A binder for this site on the COX assembly mitochondrial protein from Lipomycetaceae faces a mixed chemical problem. The target's helices expose methionines and leucines among charged and amide side chains, so a partner must cover a greasy surface without stranding polar groups away from water.

Target sequence: MREVDRRPVPLWMLSPKDEGEINNRHGKFAREKCKDILTAFTECNRGRLLSTGWACRKQKDDMMECMLHYMQPEFREQIANEFLEEKKQLVLKARQENAELQKRAQGI

Starting nanobody (VHH): QVQLQESGGGLVQPGGSLRLSCAASGFTFSEYGMSWVRQAPGEGREWVSYIGWGGGKAYYARSVKGRFTIARDNVKNTLYLLMDSLKSDDTAVYYCARLRPFEVGGGIFDHWGQGTQVTVSS

Backbone model:
């Protein structure tokens, strides 16, 4: 196969372990996209002994809006498809390496 | 120990309405943002809606906005999803999910219920 099929891989092919990894990658992706806003919220909360909803309300609302934007299904779907493609490439690489080892064992 | 128990699913005709409930126990419900997430047969999990711990601000996926309403009762420790104008595409298992605080690393959701089946069939 000359080129990786770019169509989304069906998500039903994912194991529960794979779903956990996608959940972690999704969280990391959203936090990176919202990094400056998350930093503003955590800095607002830092050093407060008794936090109130009003004290950092703007920063919290900005954080929630950014993070929830990246919860729309296209972002998770993208991450799931990239994970599945990565998994496929690892299997193909392992098979190529095994075929080379078998070739060397035959003295060719 | 955290427990989330969904109920209220069932069979409904297109255009119909349904109300889902999620009973929460084993944690301080009022301190957590909560979500509904659904999974159609053969599909991945799809975020549906979020409501903040104070109950004031609600967010929706584009596919359900204007048709679904999320609500919470912090006295009864119960999360709700009022679903109107149901379509066949809404057929799924609906999960109640607790959000991990976003500033803490890791996955977005840390606890799930068992789910309740919603079937929209003509």
């Amino acid at each position: 196969m000359r080129e990786v099929d770019r169509r989304p891989v069906p998500l039903w092919m994912l194991s529960p372990k794979d779903e956990g990894e996608i959940n972690n990658r999704h969280g990391k992706f959203a936090r990176e996209k919202c990094k400056d806003i998350l930093t503003a919220f955590t800095e607002c909360n830092r050093g407060r002994l008794l936090s109130t909803g009003w004290a950092c309300r703007k920063q919290k609302d900005d954080m929630m809006e950014c993070m929830l934007h990246y919860m729309q299904p296209e972002f998770r779907e993208q991450i799931a498809n990239e994970f599945l493609e990565e998994k496929k490439q690892l299997v193909l690489k392992a098979r190529q390496e095994n075929a080379e080892l078998q070739k060397r064992a035959q003295g060719i | 120990q955290v427990q989330l128990q969904e109920s209220g699913g069932g069979l409904v005709q297109p255009g119909g309405s349904l109300r889902l409930s999620c009973a929460a126990s084993g944690f301080t419900f009022s301190e957590y943002g909560m979500s509904w997430v659904r999974q159609a047969p053969g599909e991945g999990r799809e975020w549906v809606s979020y409501i903040g711990w104070g109950g004031g601000k609600a967010y929706y996926a584009r596919s359900v906005k204007g048709r679904f309403t999320i609500a919470r009762d912090n006295v009864k420790n119960t999360l709700y999803l009022l679903m109107d104008s149901l379509k066949s595409d809404d057929t799924a298992v609906y999960y109640c999910a607790r959000l991990r605080p976003f500033e803490v690393g890791g996955g977005i959701f840390d606890h799930w219920g068992q789910g309740t089946q919603v079937t929209v069939s003509s």

Residues are numbered sequentially along each chain, not by an antibody scheme. All structures and binding effects here are computed predictions, with no experimental measurement behind them. Each variant is made from the incumbent, the best design so far, and its mutations are kept only if it scores higher.

## Variant 1: positions 53 and 102

Mutating tryptophan 53 to tyrosine in CDR2 and phenylalanine 102 to glycine in CDR3 has a strongly negative predicted effect. In the incumbent, Trp53 rests against the target's Gly53 and Lys60, while Phe102 covers target Met63, Met64 and Met67. The variant has no reliable pose. Uncovering the methionines is a plausible cause, but the two mutations are not separated.

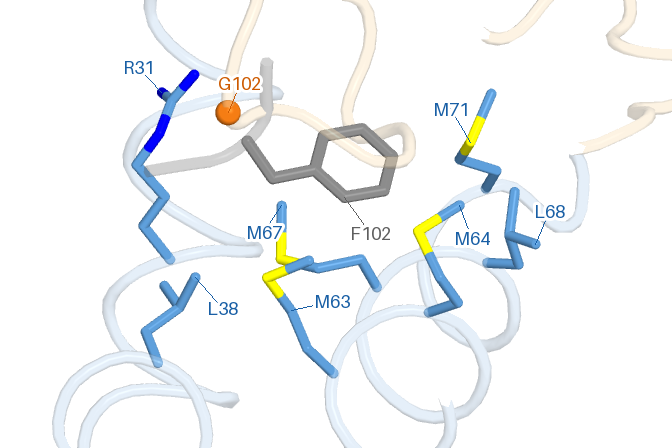
Phenylalanine 102 to glycine, laid onto the earlier pose near target Met63, Met64 and Met67, with the old side chain gray, the new residue orange and target residues blue. Here and below, any dashes link polar atoms that lie close in one sampled model; the text counts only contacts that most of the models share.

## Variant 2: position 108

With isoleucine 108 to glutamine in CDR3, the design scores far below the incumbent. Ile108 lies against target His26, Gly27 and Met71, and its backbone hydrogen-bonds to Asn23. The model cannot place the variant confidently, perhaps because a polar amide is costly to bury here.

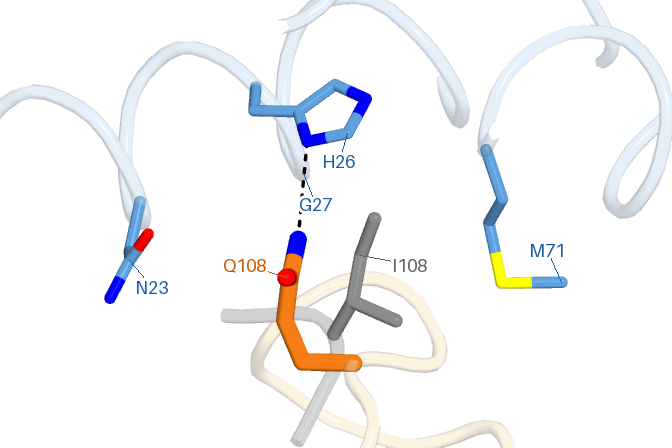
Isoleucine 108 to glutamine, with target Asn23, His26, Gly27 and Met71.

## Variant 3: positions 50 and 105

Tyrosine 50 to phenylalanine in CDR2, with glycine 105 to isoleucine in CDR3, makes binding much less likely by the model. Tyr50 contacts target Met64 and Leu68, whereas Gly105 only grazes Arg31. No dependable pose emerges to show whether the lost hydroxyl or the added bulk is responsible.

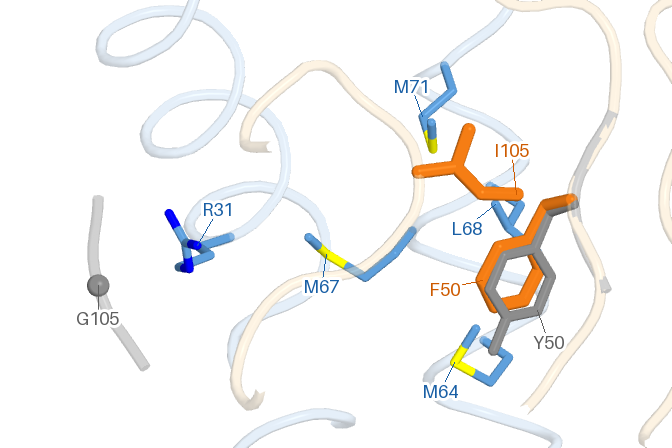
Tyrosine 50 to phenylalanine and glycine 105 to isoleucine, laid onto the earlier pose near target Arg31, Met64 and Leu68.

## Variant 4: position 108

The predicted effect of isoleucine 108 to threonine is strongly negative. Packing against target His26, Gly27 and Met71 gives way to an uncertain pose. Threonine keeps isoleucine's branching but is smaller and polar, so, like glutamine, it suggests that this spot needs nonpolar surface.

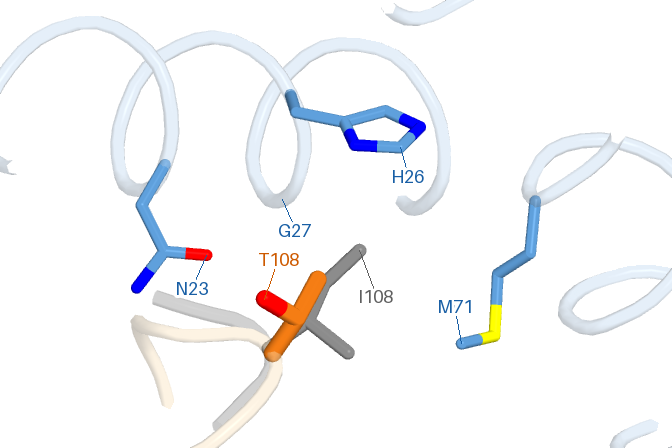
Isoleucine 108 to threonine, laid onto the earlier pose near target His26, Gly27 and Met71.

## Variant 5: position 59

Changing tyrosine 59 to leucine in CDR2 gives a design that scores below the incumbent. Tyr59 lies across target Glu65 and Leu68, and the variant cannot be placed reliably. A pure hydrocarbon may suit the neighbouring leucine but not the glutamate.

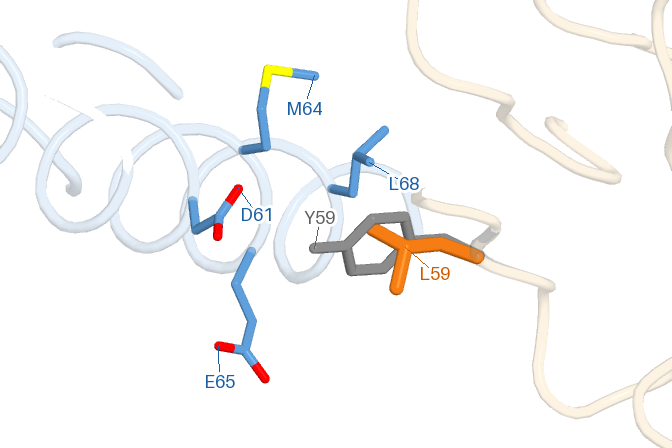
Tyrosine 59 to leucine, with target Asp61, Met64, Glu65 and Leu68.

## Variant 6: positions 105 and 106

Glycine 105 to glutamate and glycine 106 to glutamate together score far below the incumbent. Gly105 brushes target Arg31, and the Gly106 backbone hydrogen-bonds to it. Acids might be expected to pair with that arginine, yet no trustworthy pose results. Adjacent charges or reduced flexibility may distort the loop.

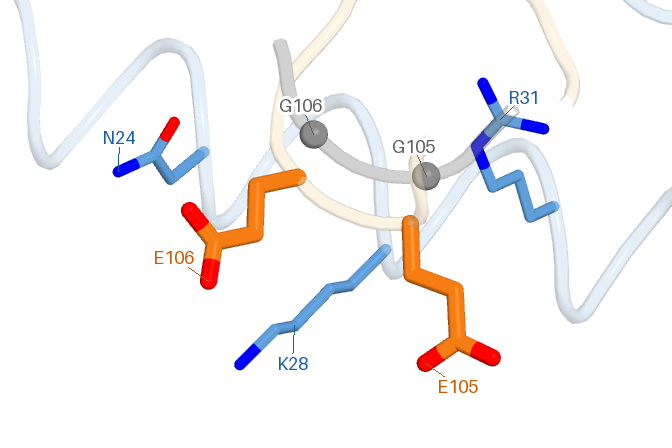
Glycines 105 and 106 to glutamate, with target Asn24, Lys28 and Arg31.

## Variant 7: position 108

Isoleucine 108 to phenylalanine has a positive predicted effect. The ring retains contact with target His26, Gly27 and Met71 and also reaches Ala30, probably filling the space more completely. Binder residues 108 and 109 lose their backbone hydrogen bonds to target Asn23. Elsewhere, the binder's Tyr59 gains a hydrogen bond to target Glu65, its Ala61 meets Pro73, and its Phe102 reaches Met71. This variant becomes the incumbent.

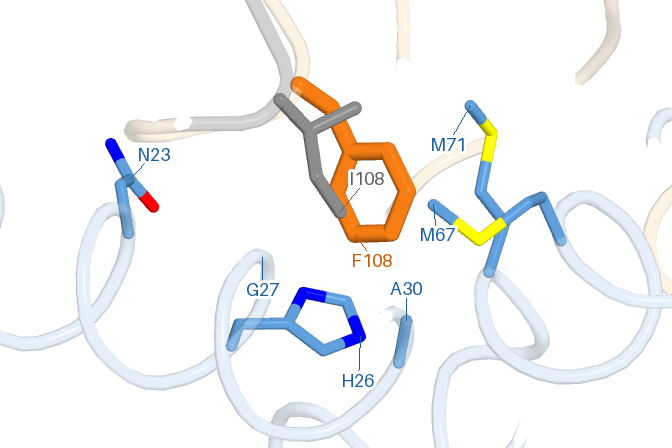
Isoleucine 108 to phenylalanine, with target His26, Gly27, Ala30 and Met71.

## Variant 8: positions 59 and 109

A design combining tyrosine 59 to phenylalanine with phenylalanine 109 to valine in CDR3 is much less likely to bind, by the model. One mutation removes the hydroxyl that can bond to target Glu65, and the other removes a ring from target Met71. The pose is unresolved, and neither loss can be blamed alone.

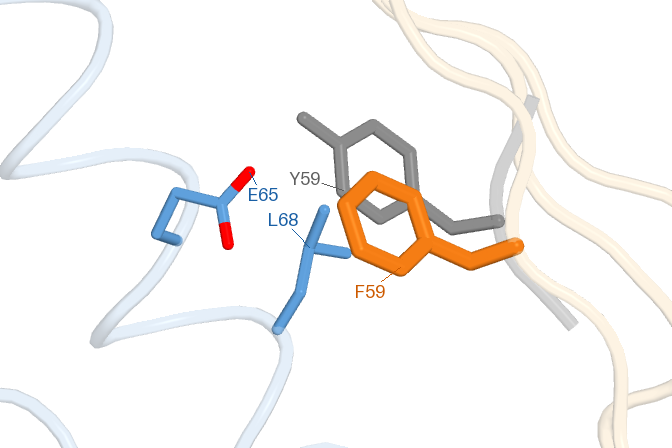
Tyrosine 59 to phenylalanine, with target Glu65 and Leu68.

## Variant 9: position 59

Tyrosine 59 to lysine scores about level with the incumbent and is not kept. A salt bridge replaces the hydrogen bond to target Glu65, while lysine's carbon chain maintains contact with Leu68. A polar tip on a nonpolar stem apparently serves without a ring.

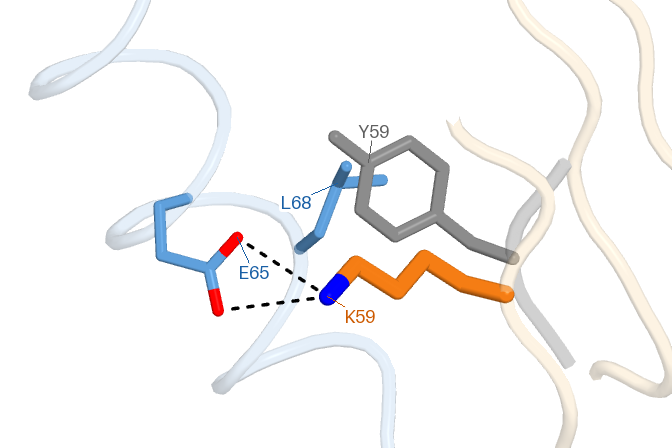
Tyrosine 59 to lysine, with target Glu65 and Leu68.

## Variant 10: position 102

The predicted effect of phenylalanine 102 to leucine is neutral, so Phe102 stays. Phenylalanine touches target Met64, Met67 and Met71, with a backbone hydrogen bond to Arg31. Leucine instead meets target Lys60, Met63 and Met64, and the binder's Leu99 also reaches Met64. One hydrophobic arrangement seems to substitute for another.

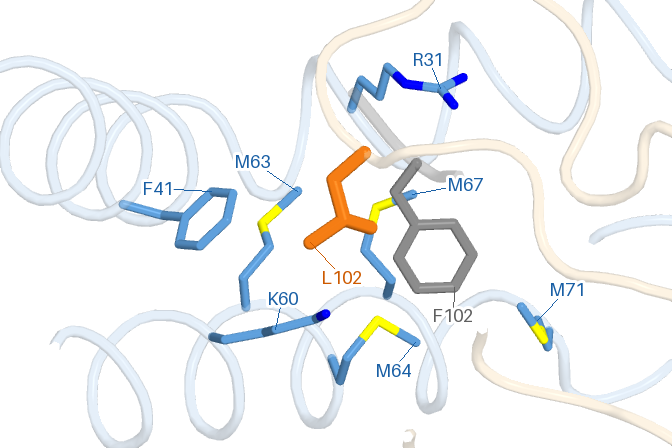
Phenylalanine 102 to leucine, with target Lys60, Met63, Met64, Met67 and Met71.

## Variant 11: positions 50 and 109

Pairing tyrosine 50 to leucine with phenylalanine 109 to leucine has a negative predicted effect. Position 50 keeps target Leu68 and trades Met64 for Met71, while position 109 loses steady contact. The binder's Glu46, Tyr59 and Tyr60 also lose interactions with target Pro73, Glu65 and Gln72, respectively, suggesting a disturbance that spreads to the framework.

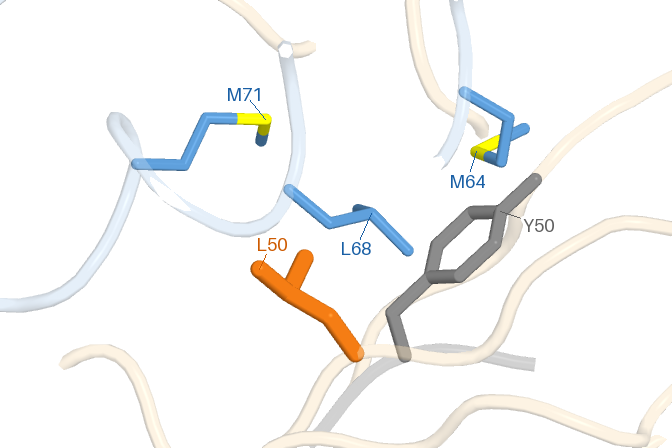
Tyrosine 50 to leucine, with target Met64, Leu68 and Met71.

## Variant 12: positions 106 and 108

With glycine 106 to tryptophan and phenylalanine 108 to methionine, the design scores far below the incumbent. Gly106 supplies a backbone bond to target Arg31, and Phe108 covers His26, Gly27, Ala30 and Met71. The variant lacks a credible pose, which could reflect crowding at 106, the missing ring at 108, or both.

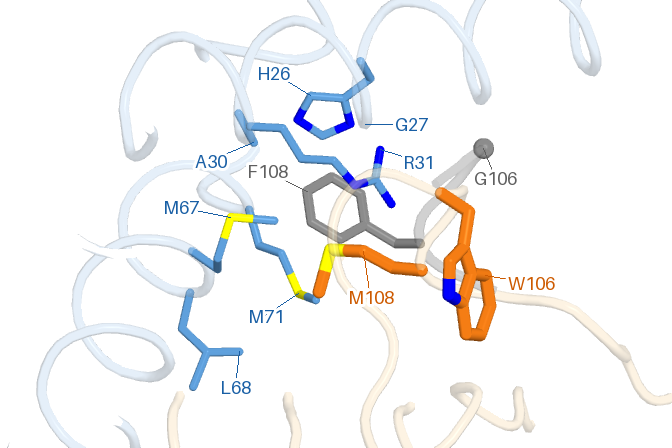
Glycine 106 to tryptophan and phenylalanine 108 to methionine, laid onto the earlier pose near target His26, Arg31 and Met71.

## Variant 13: positions 50 and 107

Tyrosine 50 to phenylalanine plus glycine 107 to valine makes binding far less likely by the model. Tyr50 lies on target Met64 and Leu68, and the Gly107 backbone bonds to target Asn24. Branched valine may strain this stretch of CDR3, but the pose is uncertain, and Phe50 also appears in variant 3.

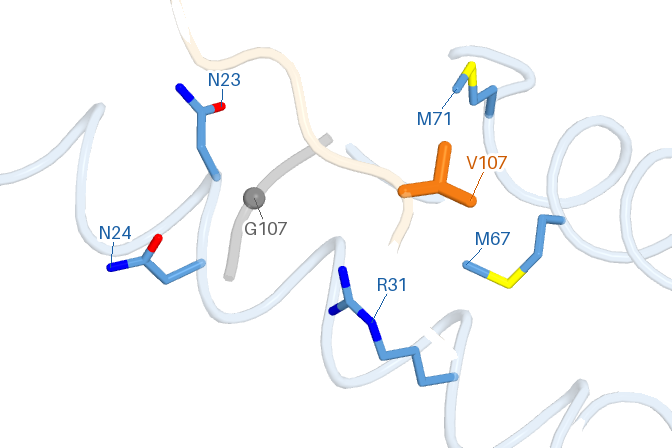
Glycine 107 to valine, laid onto the earlier pose near target Asn23, Asn24 and Arg31.

## Variant 14: position 102

On its own, phenylalanine 102 to glycine scores below the incumbent. Packing on target Met64, Met67 and Met71 and the backbone bond to Arg31 give way to faint contact with Arg31, Leu38 and Met63. The binder's Leu99 picks up Met64, but apparently cannot replace the missing hydrophobic bulk.

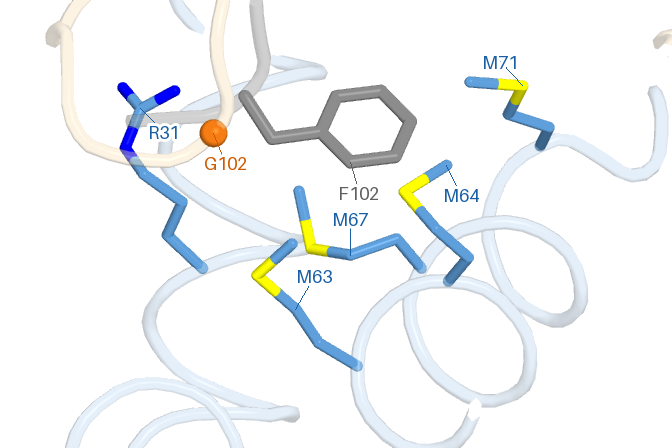
Phenylalanine 102 to glycine, with target Arg31, Met64, Met67 and Met71.

## Variant 15: position 108

For phenylalanine 108 to tryptophan, the predicted effect is negative. The indole keeps phenylalanine's contacts, adds target Met67 and Tyr70, and hydrogen-bonds to His26, while the binder's Tyr59 loses its bond to Glu65. These contacts do not readily explain the decline, though the larger ring may fit less comfortably.

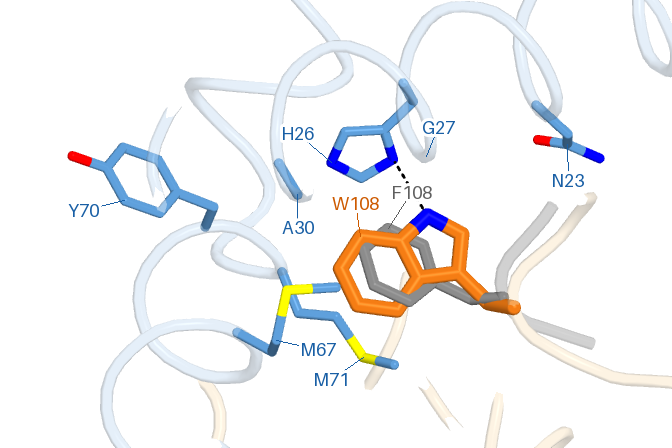
Phenylalanine 108 to tryptophan, with target His26, Met67, Tyr70 and Met71.

## Variant 16: position 50

Mutating tyrosine 50 to glycine makes the design more likely to bind, by the model. Tyrosine leans on target Met64 and Leu68, whereas glycine scarcely reaches Leu68. The binder's Tyr59 also loses its bond to target Glu65, and Phe102 its contact with Met71. Losses alone do not explain a gain, although relief of crowding is possible. Gly50 joins Phe108 in the incumbent.

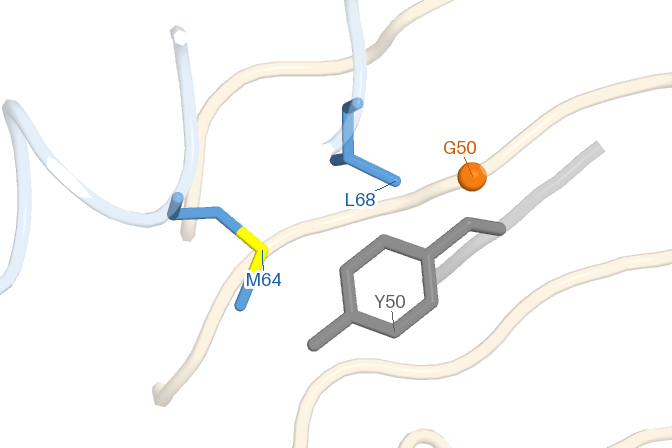
Tyrosine 50 to glycine, with target Met64 and Leu68.

## Variant 17: positions 105 and 109

Glycine 105 to serine with phenylalanine 109 to valine leaves the prediction essentially unchanged, and neither is kept. Serine, like glycine, only skims target Arg31, and valine gives up the ring's contact with Met71. Shifts elsewhere may balance out: the binder's Leu99 gains target Met67, for example, while its Tyr60 loses a backbone bond to Gln72. Phe109 appears dispensable in this background.

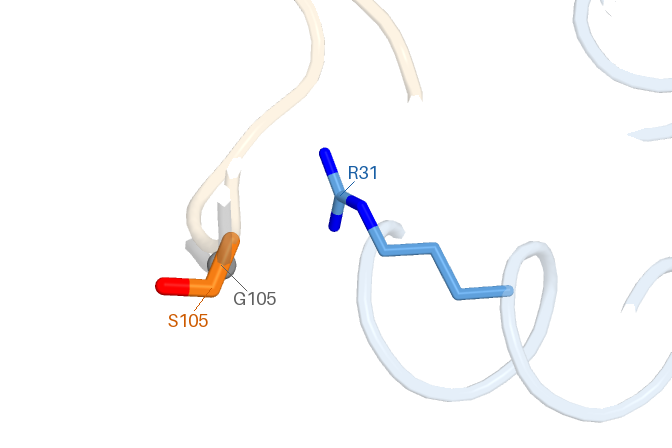
Glycine 105 to serine, with target Arg31.

## Variant 18: positions 53 and 59

Together, tryptophan 53 to aspartate and tyrosine 59 to serine score above the incumbent. Where Trp53 rests on target Lys60 and Met64, Asp53 forms salt bridges with Arg57 and Lys60, despite the like charge of nearby Asp61. Ser59 keeps target Leu68 but not Glu65, and the binder's Phe109 leaves Met71. Charge pairing is a plausible source of the gain, though neither mutation is tested alone. Both pass into the incumbent.

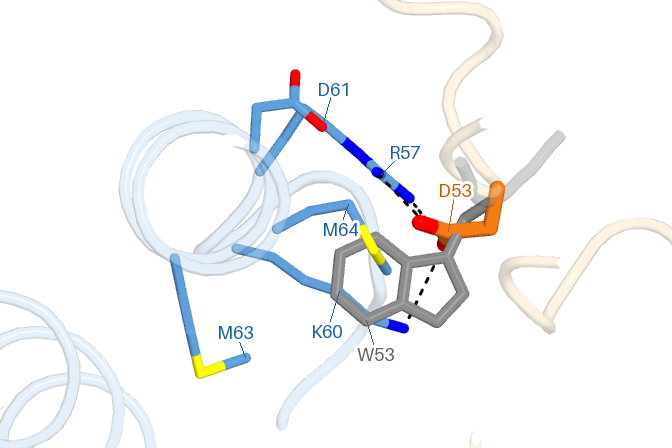
Tryptophan 53 to aspartate, with target Arg57, Lys60 and Asp61.

## Variant 19: position 106

Glycine 106 to tyrosine has a neutral predicted effect and is not kept. Tyrosine lies against target Asn24, while the backbone bonds from binder position 106 to Arg31 and from Gly107 to Asn24 disappear. The binder's Glu103 and Phe109 gain contact with target Phe41 and Met71, respectively, but its Arg100 approaches the like-charged Arg31. New packing may offset the polar losses.

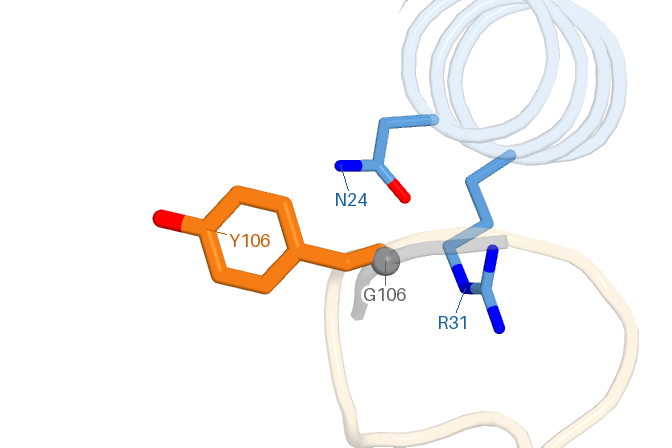
Glycine 106 to tyrosine, with target Asn24 and Arg31.

## What this target wants

Variant 18 is the best design overall and scores far above the start. It carries tyrosine 50 to glycine, tryptophan 53 to aspartate, tyrosine 59 to serine and isoleucine 108 to phenylalanine.

Final sequence: QVQLQESGGGLVQPGGSLRLSCAASGFTFSEYGMSWVRQAPGEGREWVSGIGDGGGKASYARSVKGRFTIARDNVKNTLYLLMDSLKSDDTAVYYCARLRPFEVGGGFFDHWGQGTQVTVSS

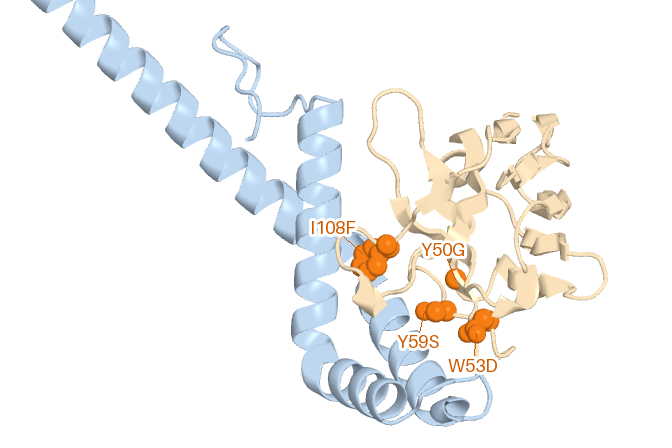
The whole final complex, with the target pale blue, the binder pale orange and side chains that differ from the start as orange spheres.

The predictions favor a hydrophobic CDR3, with binder Leu99, Phe102 and Phe108 together covering target Met63, Met64, Met67 and Met71. Phenylalanine is the best residue tried at 108, while phenylalanine or leucine serves at 102. The backbones of binder Gly106 and Gly107 bond to target Arg31 and Asn24, although tyrosine is tolerated at 106.

In CDR2, the model favors glycine over tyrosine at 50, and aspartate at 53, facing target Arg57 and Lys60, in combination with serine at 59. Every residue tolerated at 59 has a polar end. The binder's framework residues Glu46, Trp47, Tyr60, Ala61 and Arg62, untested by mutation, hold the target from Met71 to Glu74.

The predictions argue against glutamine, threonine or tryptophan at 108, glycine at 102 and leucine at 59. They also counsel caution with bulky or acidic residues across 105 to 107, although that evidence comes only from paired mutations.